Researcher: The target is an ATPase from Actinomycetes: MHDRLNRLAVDYQSTADEERIVALRSGASGALGERMIGDAVAVTRATRTHPDVRQGSSVRGAIDTVLVAGRLAELRGVEDPYGQGYPELFYDAMIVALSGRIHLDEAAETTAEAVLREIWEDRFVLEPHKAAPG

The starting minibinder is: NEEEERIIILAAALALIIKNLRRRAAADEDEEEEEEEEEDIDTYRYWYNRYNRFEEEHGDAAAERVIRIAGRIV

A model of the two together, with the target as the first chain:
């Protein structure tokens, strides 16, 4: 057997392909939905490269993040994707959808929630221009 | 406040779990769907344990609100 199992990247989709899948499977639309899709794809992809994470989230986690974010937006009355309530709403959606899906390195001194907080802060607090397309 | 935020988070988690269980029950049962079912079970255990701890810390009335909100938003 060749060493192809270590190099088999069967499920790698481009960011654009994953966004298309999430849009179709979540049904999210409009300006708010489009931001939720882009943010969800970006943060789930970040879980796949995080140094403390052995197994990151698949596109399934992005779909679920968008679904939860949509319901939280309705419950909280958040309509403006660039308003002050959106980043915390999205953080909560990440926690709900992703905390049980990522698996940490055994040597990690952290929690799944702390990793998700770090990813969220990197995208929404430290470099907020990353949260938008372009 | 802090208790209400925990109620909302737990309700959202339970609603997601219920939605995923309903979707899986309606889907074709091939091997890849069985692996996804095991991943959903891990998520279910994660949130079920947190729901139980919340009930111990905040009492039956708060825990019942979680269930009621989850049923509303599922």
């Amino acid at each position: 057997m060749h060493d192809r199992l270590n190099r088999l990247a069967v499920d790698y989709q481009s960011t654009a392909d994953e966004e298309r899948i999430v849009a179709l499977r979540s049904g999210a639309s409009g300006a708010l939905g489009e931001r939720m899709i882009g943010d969800a794809v970006a943060v789930t992809r970040a879980t796949r490269t995080h140094p403390d994470v052995r197994q990151g989230s698949s596109v399934r986690g992005a779909i679920d993040t968008v679904l939860v974010a949509g319901r939280l937006a309705e419950l909280r009355g958040v309509e403006d994707p660039y308003g002050q309530g959106y980043p915390e709403l999205f953080y909560d959606a990440m926690i709900v959808a992703l905390s049980g899906r990522i698996h940490l390195d055994e040597a990690a001194e952290t929690t799944a929630e702390a990793v998700l907080r770090e990813i969220w802060e990197d995208r929404f607090v430290l470099e907020p221009h990353k949260a938008a397309p372009g | 406040n802090e208790e209400e935020e925990r109620i909302i988070i737990l309700a959202a988690a339970l609603a997601l779990i219920i939605k995923n269980l309903r979707r899986r029950a309606a889907a074709d049962e091939d091997e890849e769907e069985e692996e996804e079912e095991e991943e959903d079970i891990d998520t279910y255990r994660y949130w079920y344990n947190r729901y139980n701890r919340f009930e111990e810390e905040h009492g039956d009335a708060a825990a019942e609100r979680v269930i009621r909100i989850a049923g509303r938003i599922v």

Modeller: Nothing here is measured in a lab; structures and outcomes alike are computed predictions.

Researcher: Do the binder edits Ile8 to Leu and Arg24 to Ser leave affinity intact?

Modeller: No, predicted affinity drops. In helix 1, Leu8 settles against target Leu75, while Ser24 removes a positive charge near target Arg60. Both look helpful, so the contacts don't explain the loss.

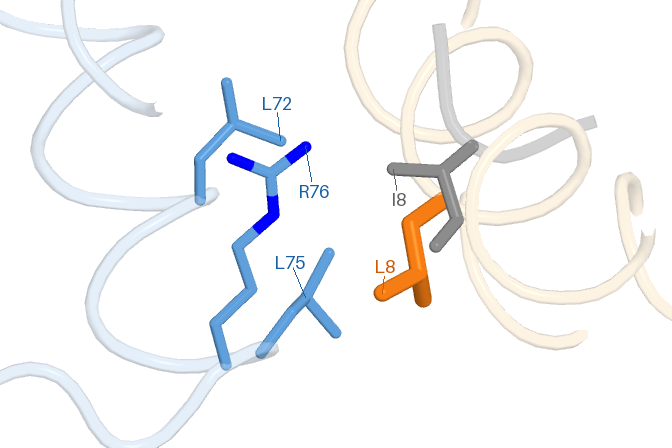
Ile8 to Leu near target Leu72, Leu75 and Arg76, with the old side chain gray, the new orange and target residues blue. These views use one predicted model apiece and draw its polar contacts as dashes; some don't hold up in repeat predictions, and the text doesn't count them.

Researcher: Verdict on Ala12 to Leu, Arg23 to Val and Tyr46 to Thr?

Modeller: Predicted to be detrimental. Leu12 reaches target Val68, Arg71 and Leu72, and Val23 removes a charge near target arginines. But in helix 2, Thr46 loses the tyrosine's packing on target Ser99 and Gly100 and its hydrogen bond to Glu113, which may outweigh those gains.

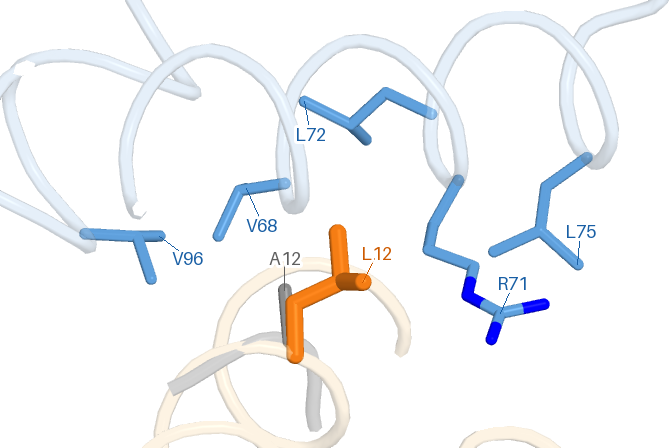
Ala12 to Leu near target Val68, Arg71 and Leu72.

Researcher: Would binding be better or worse after Ile9 to Asn, Asp42 to Leu and Arg72 to Gln?

Modeller: Far worse, the prediction says, with no reliable complex. Ile9 rests against target Asp92, whereas the other two hardly engage. Losing its hydrophobic bulk is a plausible cause, though not isolated.

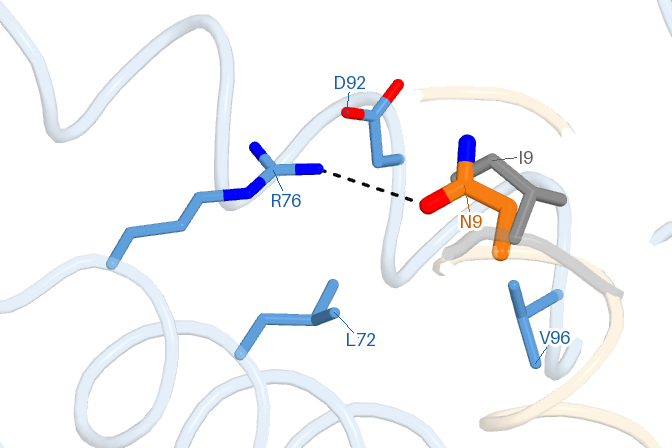
Ile9 to Asn near target Asp92 and Val96.

Researcher: True or false: Ala12 to Asp, Arg24 to Val and Glu39 to Ser weaken binding.

Modeller: True, it is predicted to be far weaker, without a trustworthy pose. Binder Ala12 faces target Val68, Leu72 and Val96, where burying a charge would probably be costly. Ser39 also removes an acid near target Arg101.

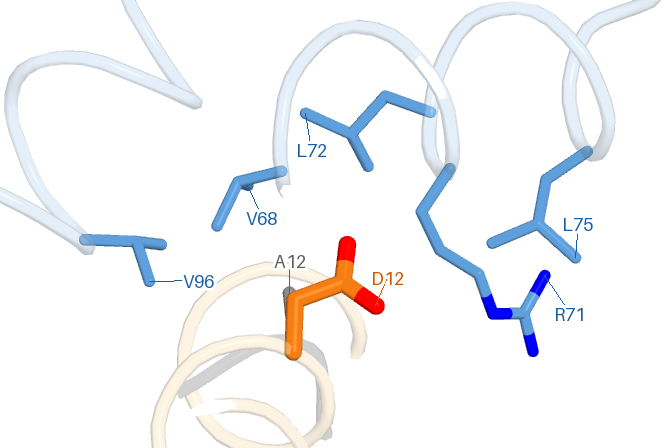
Ala12 to Asp near target Val68, Leu72 and Val96.

Researcher: What happens with Glu39 to Asn and Tyr46 to Pro?

Modeller: Modelled binding gets weaker. Pro46 gives up the tyrosine's contacts and may distort helix 2. Asn39 drifts clear of target Arg101, and binder Asp40 loses its salt bridge to that arginine.

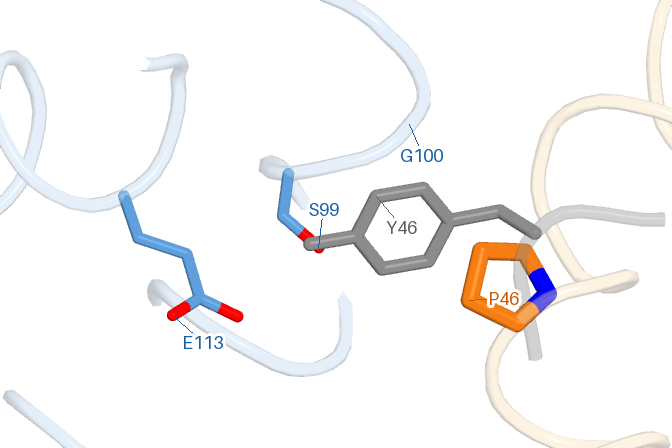
Tyr46 to Pro near target Ser99, Gly100 and Glu113.

Researcher: Should Ala12 to Leu, Leu16 to Pro and Glu36 to Asn keep, gain or lose binding?

Modeller: Likely to lose a great deal, with no dependable pose. Proline could kink helix 1 just where Leu16 nestles against target Asp64, Val68 and Ala97. Asn36 also cannot keep the glutamate's salt bridge to target Arg60.

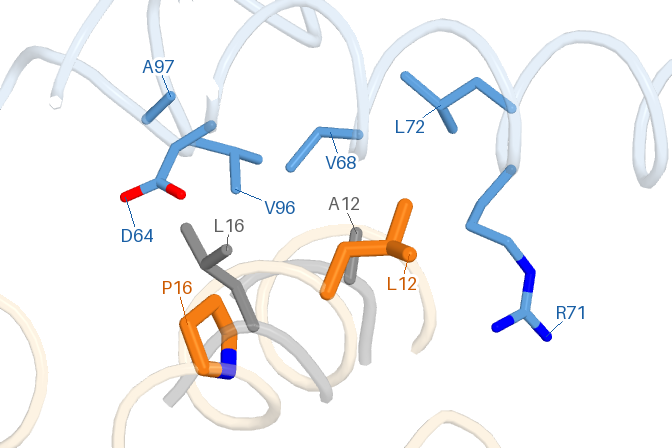
Ala12 to Leu and Leu16 to Pro near target Asp64, Val68 and Ala97.

Researcher: Do Ile9 to Leu and Trp47 to Gln preserve affinity?

Modeller: No, predicted affinity falls sharply, and the placement becomes uncertain. Binder Trp47 covers target Ile95 and Val96 and hydrogen bonds to the Val96 backbone. Losing that broad ring seems more damaging than the conservative swap at position 9.

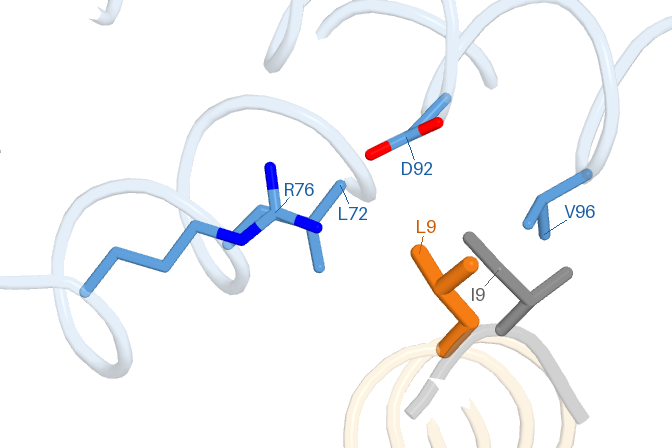
Ile9 to Leu near target Asp92 and Val96.

Researcher: Verdict on Glu5 to Arg and Thr43 to Asn?

Modeller: Strongly beneficial in the prediction, so this replaces the starting design as the incumbent. Glu5 had no stable contact, but Arg5 forms a salt bridge with target Asp92. Asn43 presses against target Arg101, which threonine only grazed, and binder Ile9 now reaches target Val96. The charge pairing probably helps, but the edits share the credit.

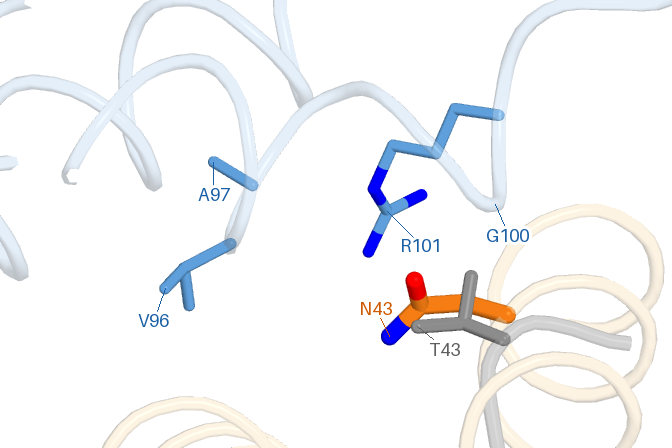
Thr43 to Asn near target Gly100 and Arg101.

Researcher: Better or worse after Arg5 to Asn and Ile9 to Lys?

Modeller: Much worse, as modelled. Asn5 loses the bridge to target Asp92. Lys9 forms its own, but apparently cannot compensate, perhaps because it puts a charge beside hydrophobic target Val96.

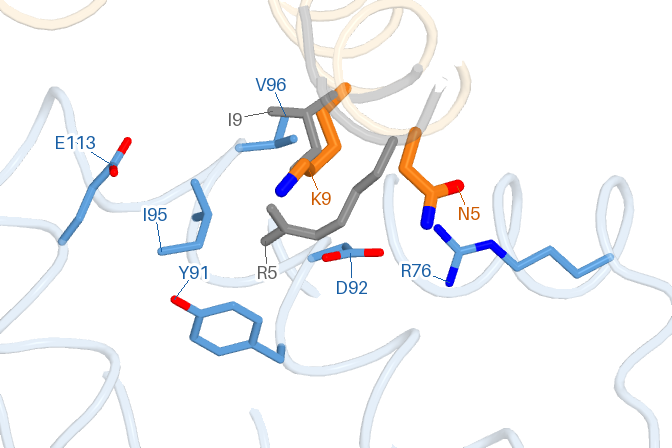
Arg5 to Asn and Ile9 to Lys near target Asp92 and Val96.

Researcher: True or false: Arg5 to Val, Ile9 to Met and Asn20 to Gln weaken binding.

Modeller: True, predicted binding is far weaker. Met9 extends the packing to target Ile95, and Gln20 keeps the hydrogen bond to target Asp64. Val5 loses contact altogether, again suggesting that the Arg5 bridge matters.

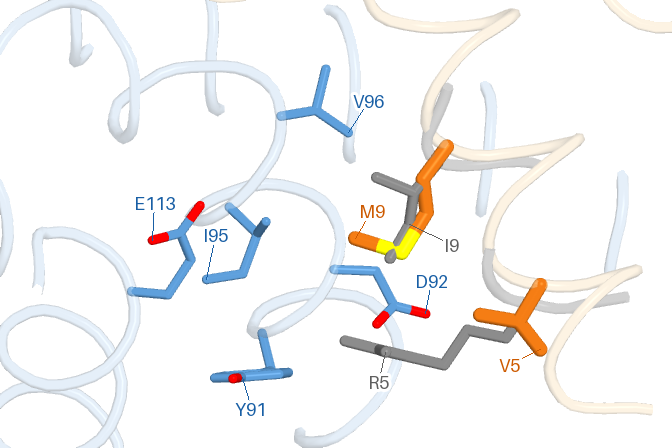
Arg5 to Val and Ile9 to Met near target Asp92, Ile95 and Val96.

Researcher: What happens with Ile9 to Thr and Leu16 to Phe?

Modeller: Expected binding weakens greatly, and no credible pose emerges. Thr9 offers target Val96 less hydrophobic surface, while Phe16 may be too bulky for leucine's place against target Val68 and Ala97.

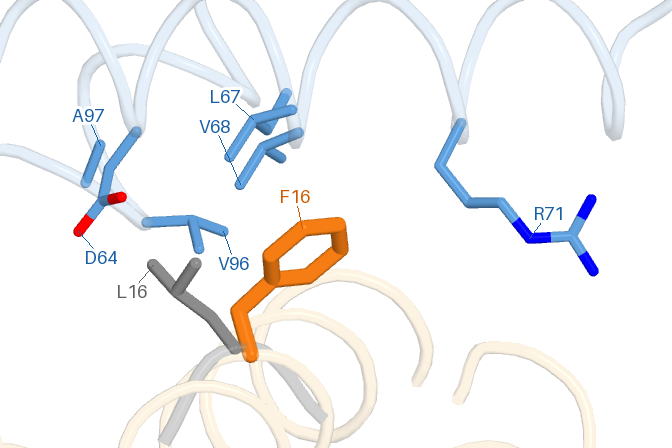
Leu16 to Phe near target Asp64, Val68 and Ala97.

Researcher: Should Lys19 to His and Asp42 to Tyr keep, gain or lose binding?

Modeller: Likely to keep it. His19 leans on target Leu67, which lysine only brushed. Tyr42 lies against target Gly100 and His103 but gives up the hydrogen bond to His103. The trades may cancel, and the incumbent stays.

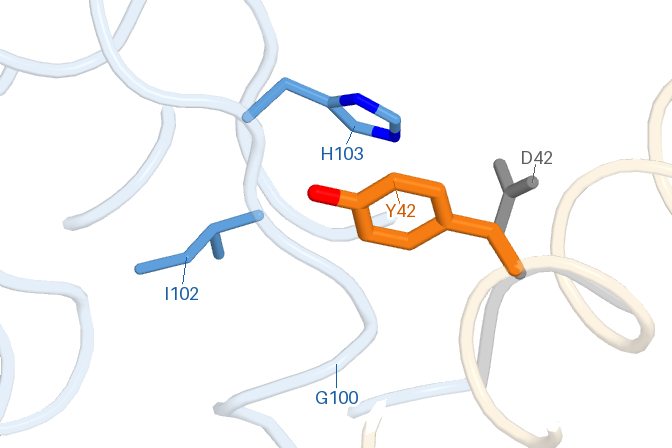
Asp42 to Tyr near target Gly100 and His103.

Researcher: Do Glu35 to Gln, Asp42 to Ser and Ile73 to Leu leave affinity intact?

Modeller: Predicted affinity actually increases, making this the incumbent. In helix 2, Glu35 had no lasting contact, whereas Gln35 hydrogen bonds to target Tyr12 and the Gly56 backbone and rests on Ser58. An amide can donate hydrogen bonds as well as accept them, which may suit these loops. Ser42 and, in helix 3, Leu73 keep their hydrogen bonds with less packing. Gln35 is the likeliest contributor, though not tested alone.

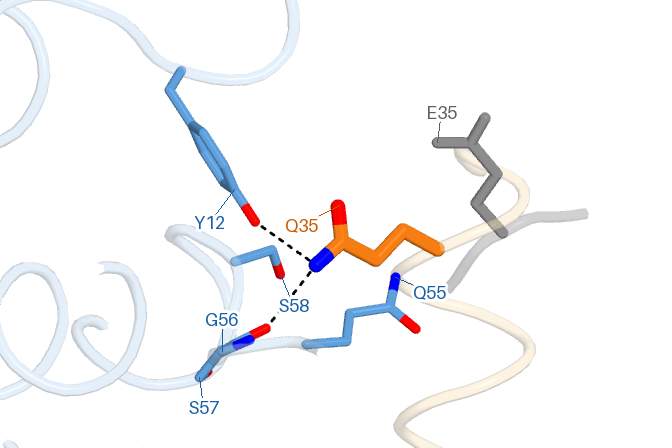
Glu35 to Gln near target Tyr12, Gly56 and Ser58.

Researcher: Verdict on Lys19 to Trp and Glu34 to Trp?

Modeller: Detrimental, by prediction. Trp19 spreads over target Leu67, Val68 and Arg71, while position 34 stays unengaged. However, binder Gln35 loses its hydrogen bonds, so the added bulk may shift the fit.

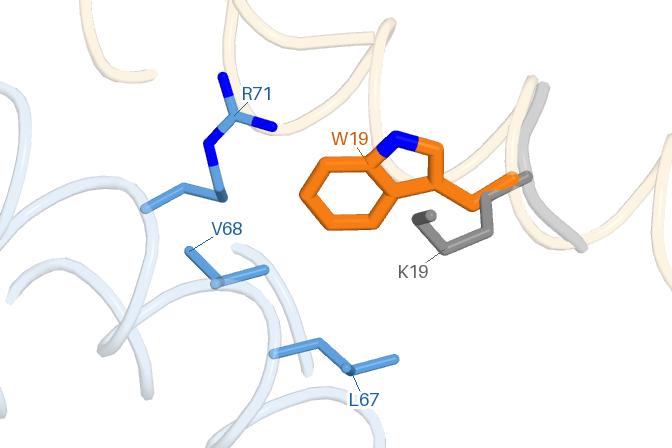
Lys19 to Trp near target Leu67, Val68 and Arg71.

Researcher: Better or worse after Ile9 to Leu and Glu32 to Asp?

Modeller: Neither, predicted binding is similar, so the incumbent stays. Leu9 meets target Asp92 and Val96 as isoleucine does, and loop position 32 makes no firm contact either way. That points to Trp47 to Gln in the earlier loss, although the background differs.

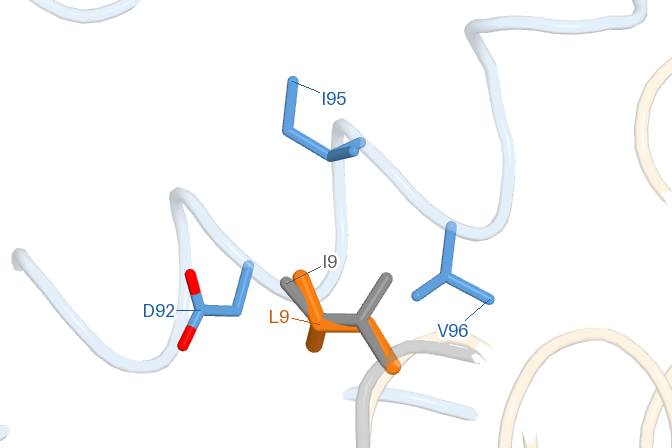
Ile9 to Leu near target Asp92, Ile95 and Val96.

Researcher: True or false: Glu33 to His, Glu34 to Arg and Asp40 to Glu weaken binding.

Modeller: True, modelled binding is weaker. Positions 33 and 34 remain off the interface, but Glu40 loses aspartate's salt bridge to target Arg101. Length may matter here, though the other edits also make the binder less negative near an arginine-rich surface.

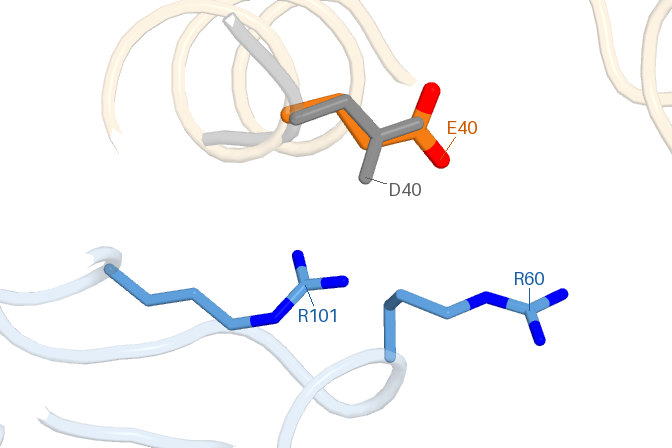
Asp40 to Glu near target Arg60 and Arg101.

Researcher: Which design is best overall?

Modeller: The one carrying Glu5 to Arg, Glu35 to Gln, Asp42 to Ser, Thr43 to Asn and Ile73 to Leu, predicted to bind far better than the start: NEEERRIIILAAALALIIKNLRRRAAADEDEEEEQEEEEDISNYRYWYNRYNRFEEEHGDAAAERVIRIAGRLV

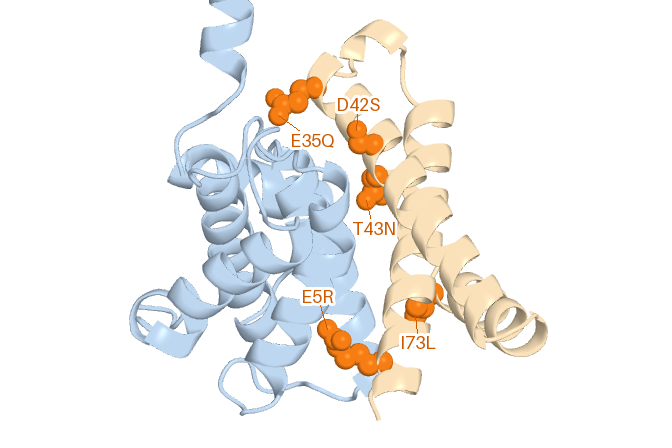
The final complex, with the target pale blue, the binder pale orange and side chains that differ from the start as orange spheres.

Researcher: What does this target want from a binder?

Modeller: The predictions favor a snug hydrophobic center with matched polar partners around it. Binder Ile9 or Leu9, small Ala12, Leu16 and aromatic Trp47 cover the target patch around Val68, Ile95 and Val96, while Tyr46 lies over Ser99 and Gly100.

Among the charges, binder Arg5 pairs with target Asp92, and the acids at binder positions 36, 39 and 40 meet target Arg60 and Arg101. Binder Asn20, Gln35, Ser42 and Asn43 hydrogen bond to target Asp64, Tyr12, His103 and Gly100, respectively, with Asn43 using its backbone.

Mostly from combined edits, the predictions argue against helix prolines, polar or charged residues at binder positions 9 and 12, large rings at 16 and 19, lengthening Asp40, and giving up Arg5, Tyr46 or Trp47.